Mutating a nanobody against a Saccharothrix HEAT repeat protein

The target, a HEAT repeat protein from Saccharothrix (possibly one domain of it): MLADIRTGDPQVANQALLELTYDDPDGDWVEPILLEHLAPKYDVRLRLLATTCLGHLARIHGKITRGTVVPTLRTLLSDPVVGGTAQDALDDIDQFAPAEPRARP

The starting nanobody, numbered sequentially along the chain: QVQLQESGGGLVQPGGSLRLSCIASGRTSSIIAIGWFRQVPGKERTFVSGIITGSDTTYYVNSVKGRFTISRDRAKNTVYLQMNSLKPEDTAVYYCAAVSYSPNRRYWGQGTQVTVSS

Modelled complex:
Amino acid sequence: MLADIRTGDPQVANQALLELTYDDPDGDWVEPILLEHLAPKYDVRLRLLATTCLGHLARIHGKITRGTVVPTLRTLLSDPVVGGTAQDALDDIDQFAPAEPRARP
Amino acid sequence: QVQLQESGGGLVQPGGSLRLSCIASGRTSSIIAIGWFRQVPGKERTFVSGIITGSDTTYYVNSVKGRFTISRDRAKNTVYLQMNSLKPEDTAVYYCAAVSYSPNRRYWGQGTQVTVSS
Repeated sequence: MLADIRTGDPQVANQALLELTYDDPDGDWVEPILLEHLAPKYDVRLRLLATTCLGHLARIHGKITRGTVVPTLRTLLSDPVVGGTAQDALDDIDQFAPAEPRARP
Repeated sequence: QVQLQESGGGLVQPGGSLRLSCIASGRTSSIIAIGWFRQVPGKERTFVSGIITGSDTTYYVNSVKGRFTISRDRAKNTVYLQMNSLKPEDTAVYYCAAVSYSPNRRYWGQGTQVTVSS
């Protein structure tokens, strides 16, 4: 089942998620796809990339569904595989898609 | 490659119902998400509803929540959109869309017209 969802070279799968992240101008479609790939059942390289790409969505669009994405990323902070990357994504979200508008640094 | 074929569109009165179907064929095991977009002439396609295949989690745009229900039949590689309480604002061409790990990433059907009018 997991192998059927992911096929081929990990580099190709990573590129697919990156391309999807940049293809969705509103984030409505790709955000749930990225959230799905945070789950432990997915290969570690996809989990890391999906975590990073949530930060990318915030950078690209200046917005993200904080009520869903932020709590999900916070549950990952103690995860030994993705925790550091989850913190990086949260930092991007706070900088580029803050809950309240603020002056840029 | 993935091929998508929609059916079930038509003309219906306000308050009516339609059920759209989308049959997927080809390399369907690589599909990450499948769902529906709609397009009014002169405007961009907009998201309506989708299913994430790994978890069967469903998503809806706010304007259709409570009126539209997306579902799928894994054995038939078919996704359904049950559209109830239809409004004139729902008039559009509805496209089945799939997102895949395969190199083309996104796949679209040909579209099916839904018209909600007296």

All structures here were modelled, and every effect on binding is a prediction rather than a measurement.

1. With the starting nanobody as the template, Gly54 to Phe in CDR2 was combined with Val99 to Tyr in CDR3. Computed binding went down sharply. Gly54 had made a backbone hydrogen bond to target Lys41, and Val99 had rested against the target's hydrophobic Leu20, Trp29 and Ile33. Either aromatic ring might have caused crowding, but the variant could not be placed reliably enough to tell.

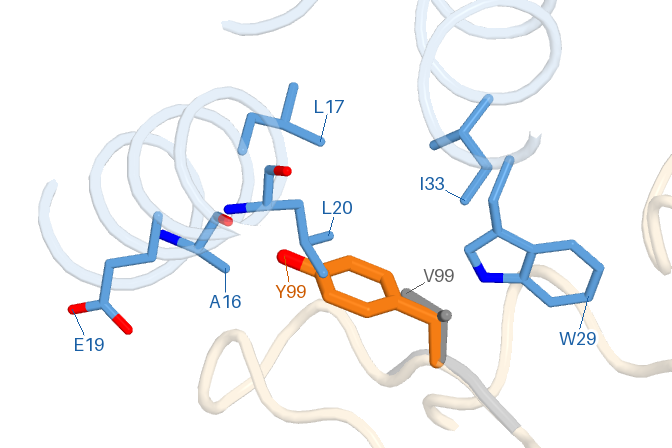
Val99 to Tyr, overlaid on the template's pose near target Leu20, Trp29 and Ile33, with the old side chain gray, the new one orange and target residues blue. Throughout, dashed lines are the polar contacts of just the one model drawn; the text goes by what most predictions agree on, which may be fewer bonds.

2. Arg27 to Ile in CDR1 and Ser55 to Phe in CDR2 came next. The variant badly underperformed in silico. Arg27 had no lasting contact, whereas Ser55 had hydrogen-bonded to target Glu36, which phenylalanine's side chain cannot do. That may have contributed, though the variant's binding position was uncertain.

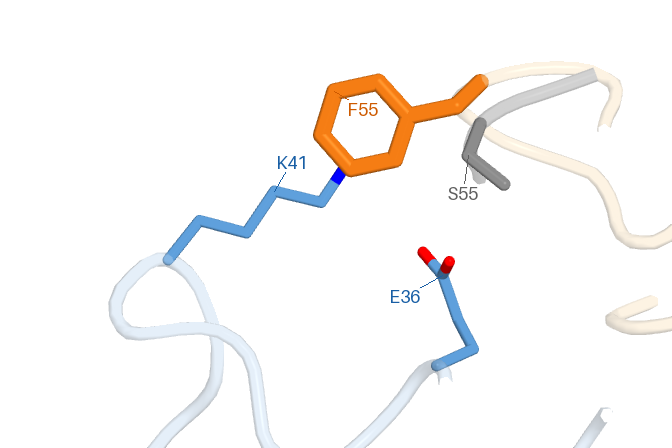
Ser55 to Phe, overlaid on the template's pose beside target Glu36 and Lys41.

3. This variant combined Ile52 to Leu in CDR2 with Tyr101 to Asp and Arg105 to Lys in CDR3. The result was a large predicted loss. Ile52 had touched target Pro32, Ile33 and Glu36; Tyr101 had lain against target Ile5, Arg6 and His37, hydrogen-bonding to the histidine; and Arg105 had formed a salt bridge with target Glu19. Trading a broad ring for a small acid was the most drastic change, but no dependable model emerged to assign blame.

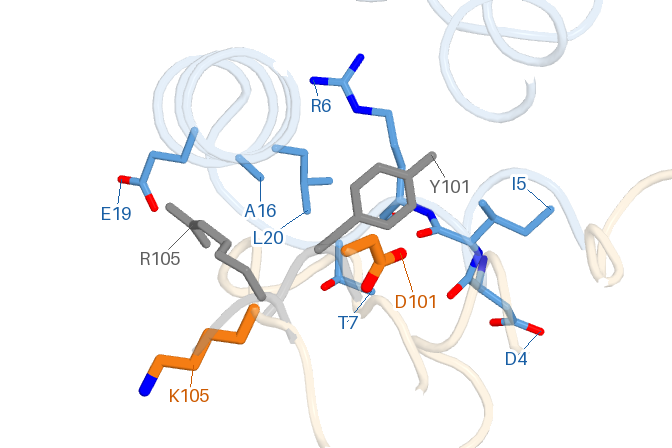
Tyr101 to Asp and Arg105 to Lys, overlaid on the template's pose near target Ile5, Arg6, Ala16 and Glu19.

4. Ser30 to Ala in CDR1 was tried with Ile52 to Ser and Val99 to Ile. The modelled interaction got weaker. Ser30 had only grazed target Ile5, while the other two residues had both covered target Ile33. A small, polar serine at 52 would offer less cover, although the new contacts could not be established.

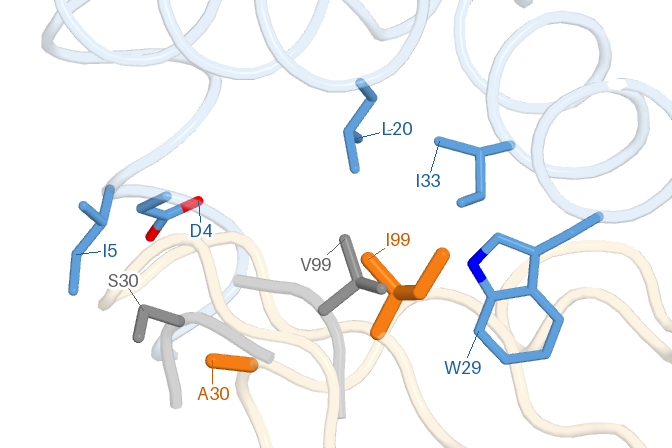
Val99 to Ile and Ser30 to Ala, with target Ile5, Leu20, Trp29 and Ile33.

5. Val99 to Ile was paired with Asn104 to Pro, also in CDR3. These mutations were expected to hurt considerably. Asn104 had no stable contact to lose, but proline restricts the backbone and may have distorted the loop carrying residue 99. Isoleucine, shared with the previous variant, was also suspect. The complex was too uncertain to separate them.

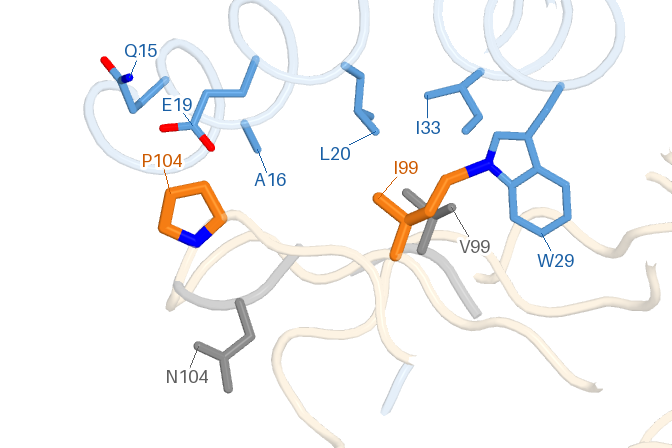
Val99 to Ile and Asn104 to Pro, with target Ala16, Glu19, Leu20, Trp29 and Ile33.

6. Thr57 to Arg in CDR2 accompanied Val99 to Tyr. Computed binding was essentially unchanged, and the template was kept. Residue 57 made no persistent contact in either form. Tyr99 retained valine's partners, reached target Ala16, and hydrogen-bonded to the backbone of target Ala16 and Leu20. The added contacts brought no net benefit, but they suggested that tyrosine could fit here and that Phe54 was the likelier problem in the first variant.

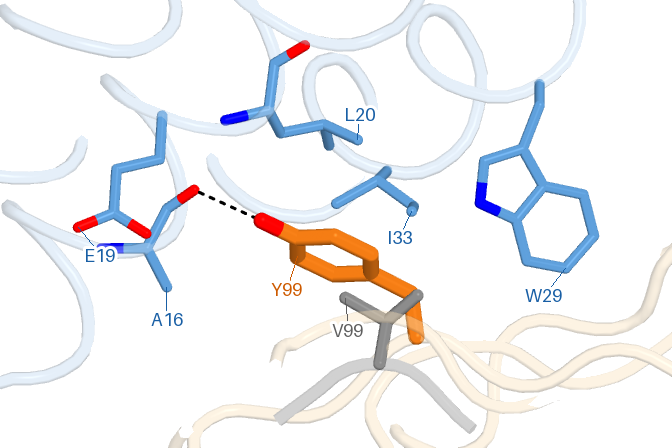
Val99 to Tyr, with target Ala16, Leu20, Trp29 and Ile33.

7. Arg27 to Asn, Val99 to Leu and Asn104 to Phe were introduced together. Computed binding went up substantially, and this variant became the template. Residue 27 still made no regular contact, and Leu99 kept valine's partners. Phe104, however, settled against Ala16, Leu17, Leu20, Leu49 and Cys53 on the target's helices. Burying a ring in this nonpolar pocket plausibly drove the gain, though the mutation was not tested alone. The nanobody also shifted: its Ile32 reached target His37 and Leu46, and its framework Phe37 reached target Asp23, while its Tyr101 lost the hydrogen bond to His37.

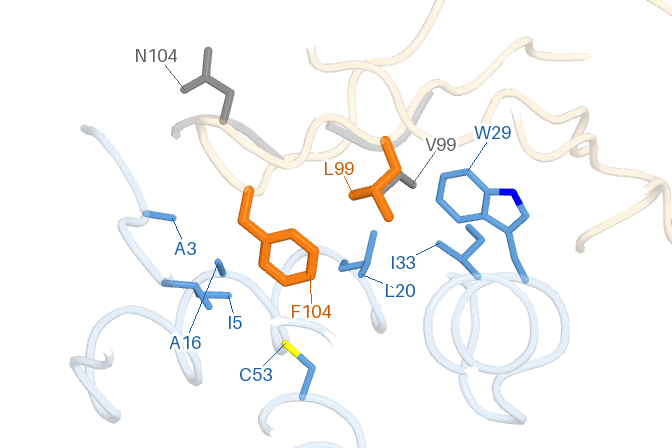
Asn104 to Phe and Val99 to Leu, with the old nanobody overlaid on the new pose near target Ala16, Leu20, Trp29, Ile33 and Cys53.

8. Within CDR2, Thr57 to Tyr was combined with Tyr59 to Phe. The variant outperformed the template in silico, so both mutations were carried forward. Thr57 had brushed target Glu36, and Tyr57 found no consistent partner. Phe59 gave up tyrosine's hydrogen bond to the backbone of target Trp29, stayed against Trp29 and Pro32, and added target Ile33. The extra nonpolar contact may have helped, but neither mutation could be credited separately.

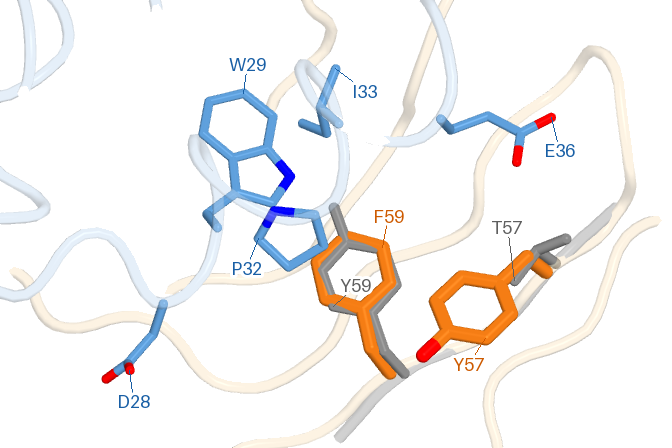
Tyr59 to Phe and Thr57 to Tyr, with target Trp29, Pro32, Ile33 and Glu36.

9. The reversion Phe59 to Tyr was made alongside Ala98 to Tyr in CDR3. This gave a predicted gain and a new template. Tyr59 recovered the backbone hydrogen bond to target Trp29 and let go of target Ile33. Ala98 had skimmed Trp29, while Tyr98 had no sustained target contact. Since gains accompanied both removing and restoring the hydroxyl at 59, the tyrosines at 57 and 98 may have helped indirectly; their contacts did not reveal how.

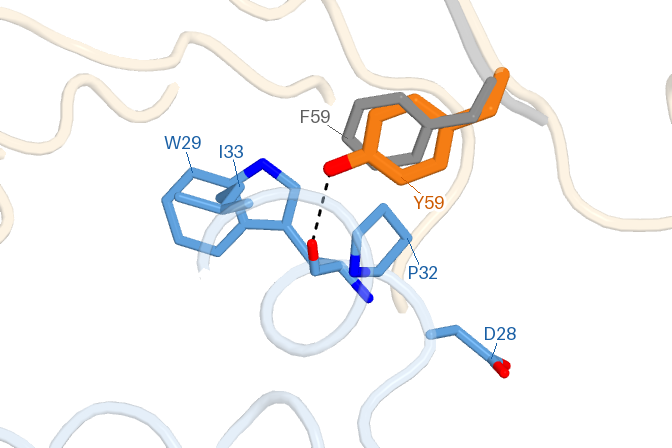
Phe59 to Tyr, with target Asp28, Trp29, Pro32 and Ile33.

10. Ile34 to Val in CDR1 was joined by Ile52 to Asn and Leu99 to Ala. The modelled interaction became much weaker. Residue 34 remained marginal to the interface. Asn52 hydrogen-bonded to target Glu36 and the backbone of target Pro32 but left Ile33, while Ala99 kept target Trp29 and lost Leu20 and Ile33. The new polar bonds apparently could not make up for the lost hydrophobic packing.

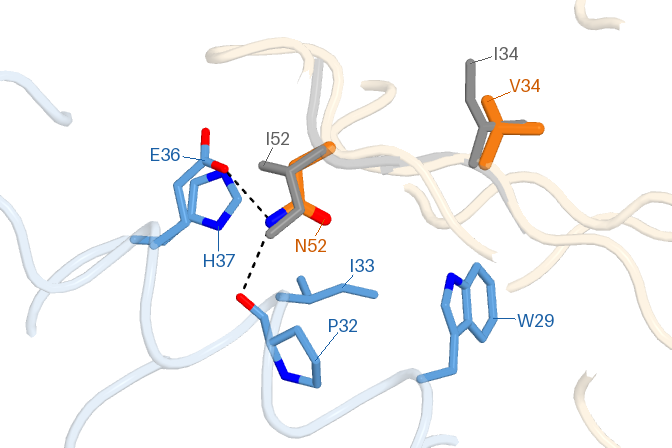
Ile52 to Asn and Ile34 to Val, with target Trp29, Pro32, Ile33 and Glu36.

11. The next variant carried Ile32 to Val in CDR1, with Ser55 to Asn and Tyr57 to Phe in CDR2. It fell far below the template in silico. Ile32 had nestled against target His37 and Leu46, whereas residues 55 and 57 had only fleeting contacts. Valine may have been too short, but without a trustworthy model of the complex this remained a guess.

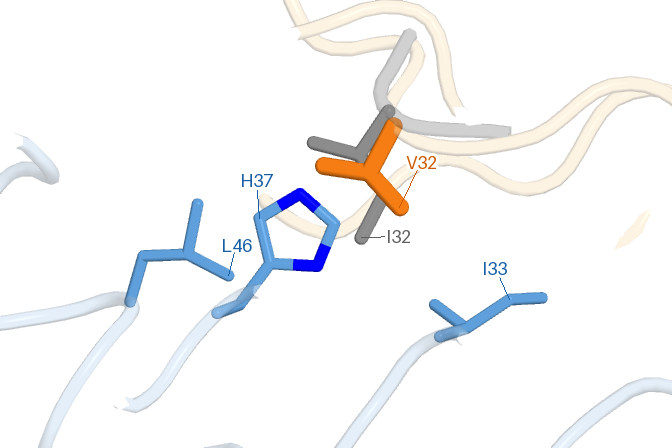
Ile32 to Val, overlaid on the template's pose near target Ile33, His37 and Leu46.

12. CDR3 received Tyr98 to Ala, Leu99 to Val and Phe104 to Pro. A steep predicted loss followed. Residue 98 still had no steady partner, and Val99 missed target Ile33. Phe104 had occupied the pocket formed by target Ala13, Ala16, Leu17, Leu20, Leu49 and Cys53, but Pro104 reached only Gln15 and Ala16. The nanobody moved, and its Ile32 lost target His37 and Leu46. Emptying the pocket was a likely cause, though not an isolated one.

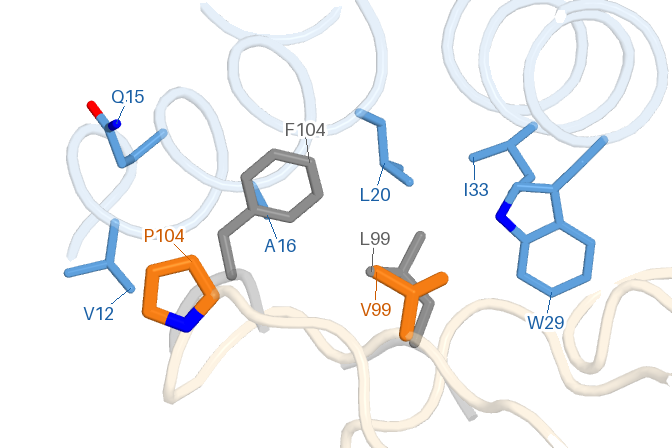
Phe104 to Pro and Leu99 to Val, with the old nanobody overlaid on the new pose near target Gln15, Ala16, Leu20, Trp29 and Ile33.

13. Ile52 to Leu was tested with Arg105 to Gly. Computed binding dropped markedly. Leu52 kept isoleucine's contacts with target Ile33 and Glu36, and Arg105 no longer had a target partner in this template, so the direct contacts did not explain the drop. Elsewhere, nanobody Ile32, Phe37 and Ala97 lost target Leu46, Asp23 and Trp29, respectively. A flexible glycine or a differently branched side chain may have disturbed the overall fit.

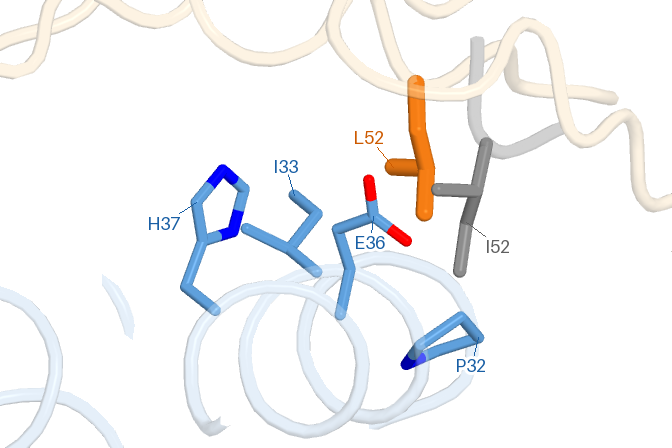
Ile52 to Leu, with target Pro32, Ile33, Glu36 and His37.

14. Tyr59 to Trp was paired with Phe104 to Tyr. The pair was expected to hurt binding severely. Trp59 stayed against target Trp29 and Pro32, moving its hydrogen bond to the backbone of target Asp28. Tyr104 hydrogen-bonded to target His37 but lost Leu17, Leu20, Leu49 and Cys53, and the nanobody changed position. A hydroxyl is costly to bury without a partner, which may be why the ring left the nonpolar pocket, although Trp59 could also have contributed.

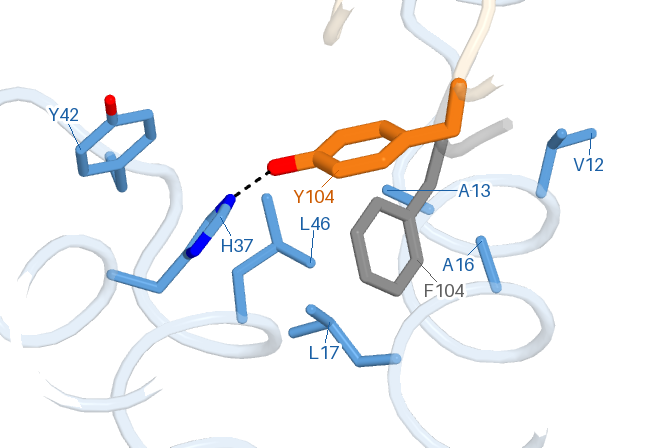
Phe104 to Tyr, with target Ala13, Ala16, Leu17, His37 and Leu46.

15. Gly54 to Asp and Ser55 to Asn altered neighbouring CDR2 positions. The modelled interaction weakened greatly. In place of glycine's backbone bond, Asp54 formed a salt bridge with target Lys41 and a hydrogen bond to target Tyr42, but it sat close to the like-charged target Glu36. Asn55 hydrogen-bonded to that glutamate. Farther away, nanobody Leu99 lost target Leu20 and Phe104 lost target Cys53. Repulsion and looser packing may have outweighed the new bonds, or the loop may need glycine's flexibility.

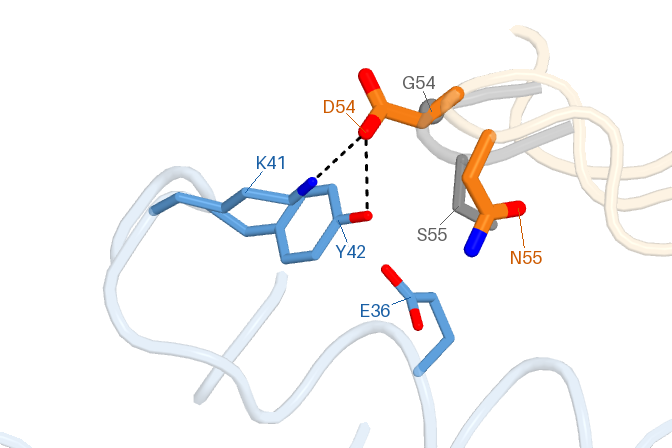
Gly54 to Asp and Ser55 to Asn, with target Glu36, Lys41 and Tyr42.

16. In CDR1, Ile32 to Pro was combined with Ala33 to Leu. The variant underperformed by a wide margin in silico. Ile32 had contacted target His37 and Leu46, and Ala33 had sat against target Ile33. Proline could have bent the loop, or leucine could have overfilled a tight space; no reliable binding arrangement was found to distinguish these.

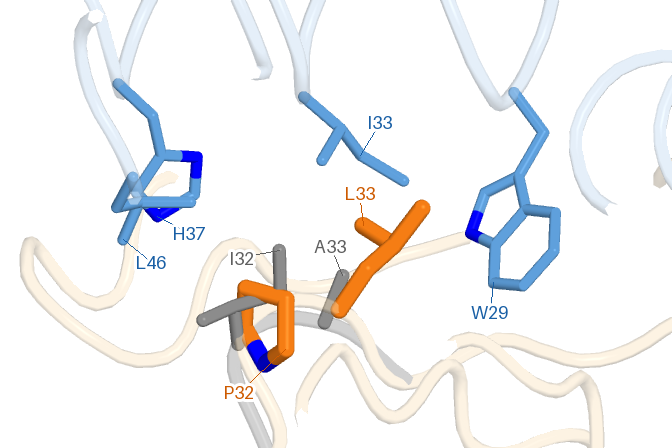
Ile32 to Pro and Ala33 to Leu, overlaid on the template's pose near target Trp29, Ile33, His37 and Leu46.

Variant 9 was the best overall, with a confidently modelled interface and a large predicted gain over the start. It carried Arg27 to Asn, Thr57 to Tyr, Ala98 to Tyr, Val99 to Leu and Asn104 to Phe.

Its sequence: QVQLQESGGGLVQPGGSLRLSCIASGNTSSIIAIGWFRQVPGKERTFVSGIITGSDYTYYVNSVKGRFTISRDRAKNTVYLQMNSLKPEDTAVYYCAYLSYSPFRRYWGQGTQVTVSS

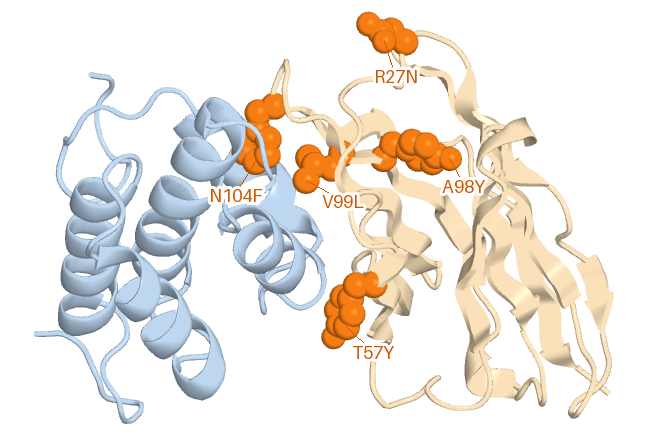
The final complex, with the target pale blue, the nanobody pale orange and side chains that differ from the start as orange spheres.

The predictions favored a nanobody that covered this target's hydrophobic helical surfaces. In CDR3, that meant phenylalanine at 104 in the pocket around target Leu17, Leu20, Leu49 and Cys53, and leucine at 99 across target Leu20, Trp29 and Ile33. Around them, nanobody Ile32 and Tyr101 met target Leu46, Ala33 and Ile52 met target Ile33, and Tyr59 and the framework's Phe37 and Phe47 met target Trp29. Polar support came from the backbone of nanobody Gly54 at target Lys41 and from nanobody Arg106, which formed a salt bridge with target Asp23.

Because mutations always came in groups, the cautions are inferences. The predictions argued against tyrosine or proline at nanobody position 104, alanine or isoleucine at 99, an acid at 54 beside target Glu36, and replacing Ile32, Ile52 or Gly54. Above all, they favored keeping nonpolar packing intact over trading it for extra hydrogen bonds.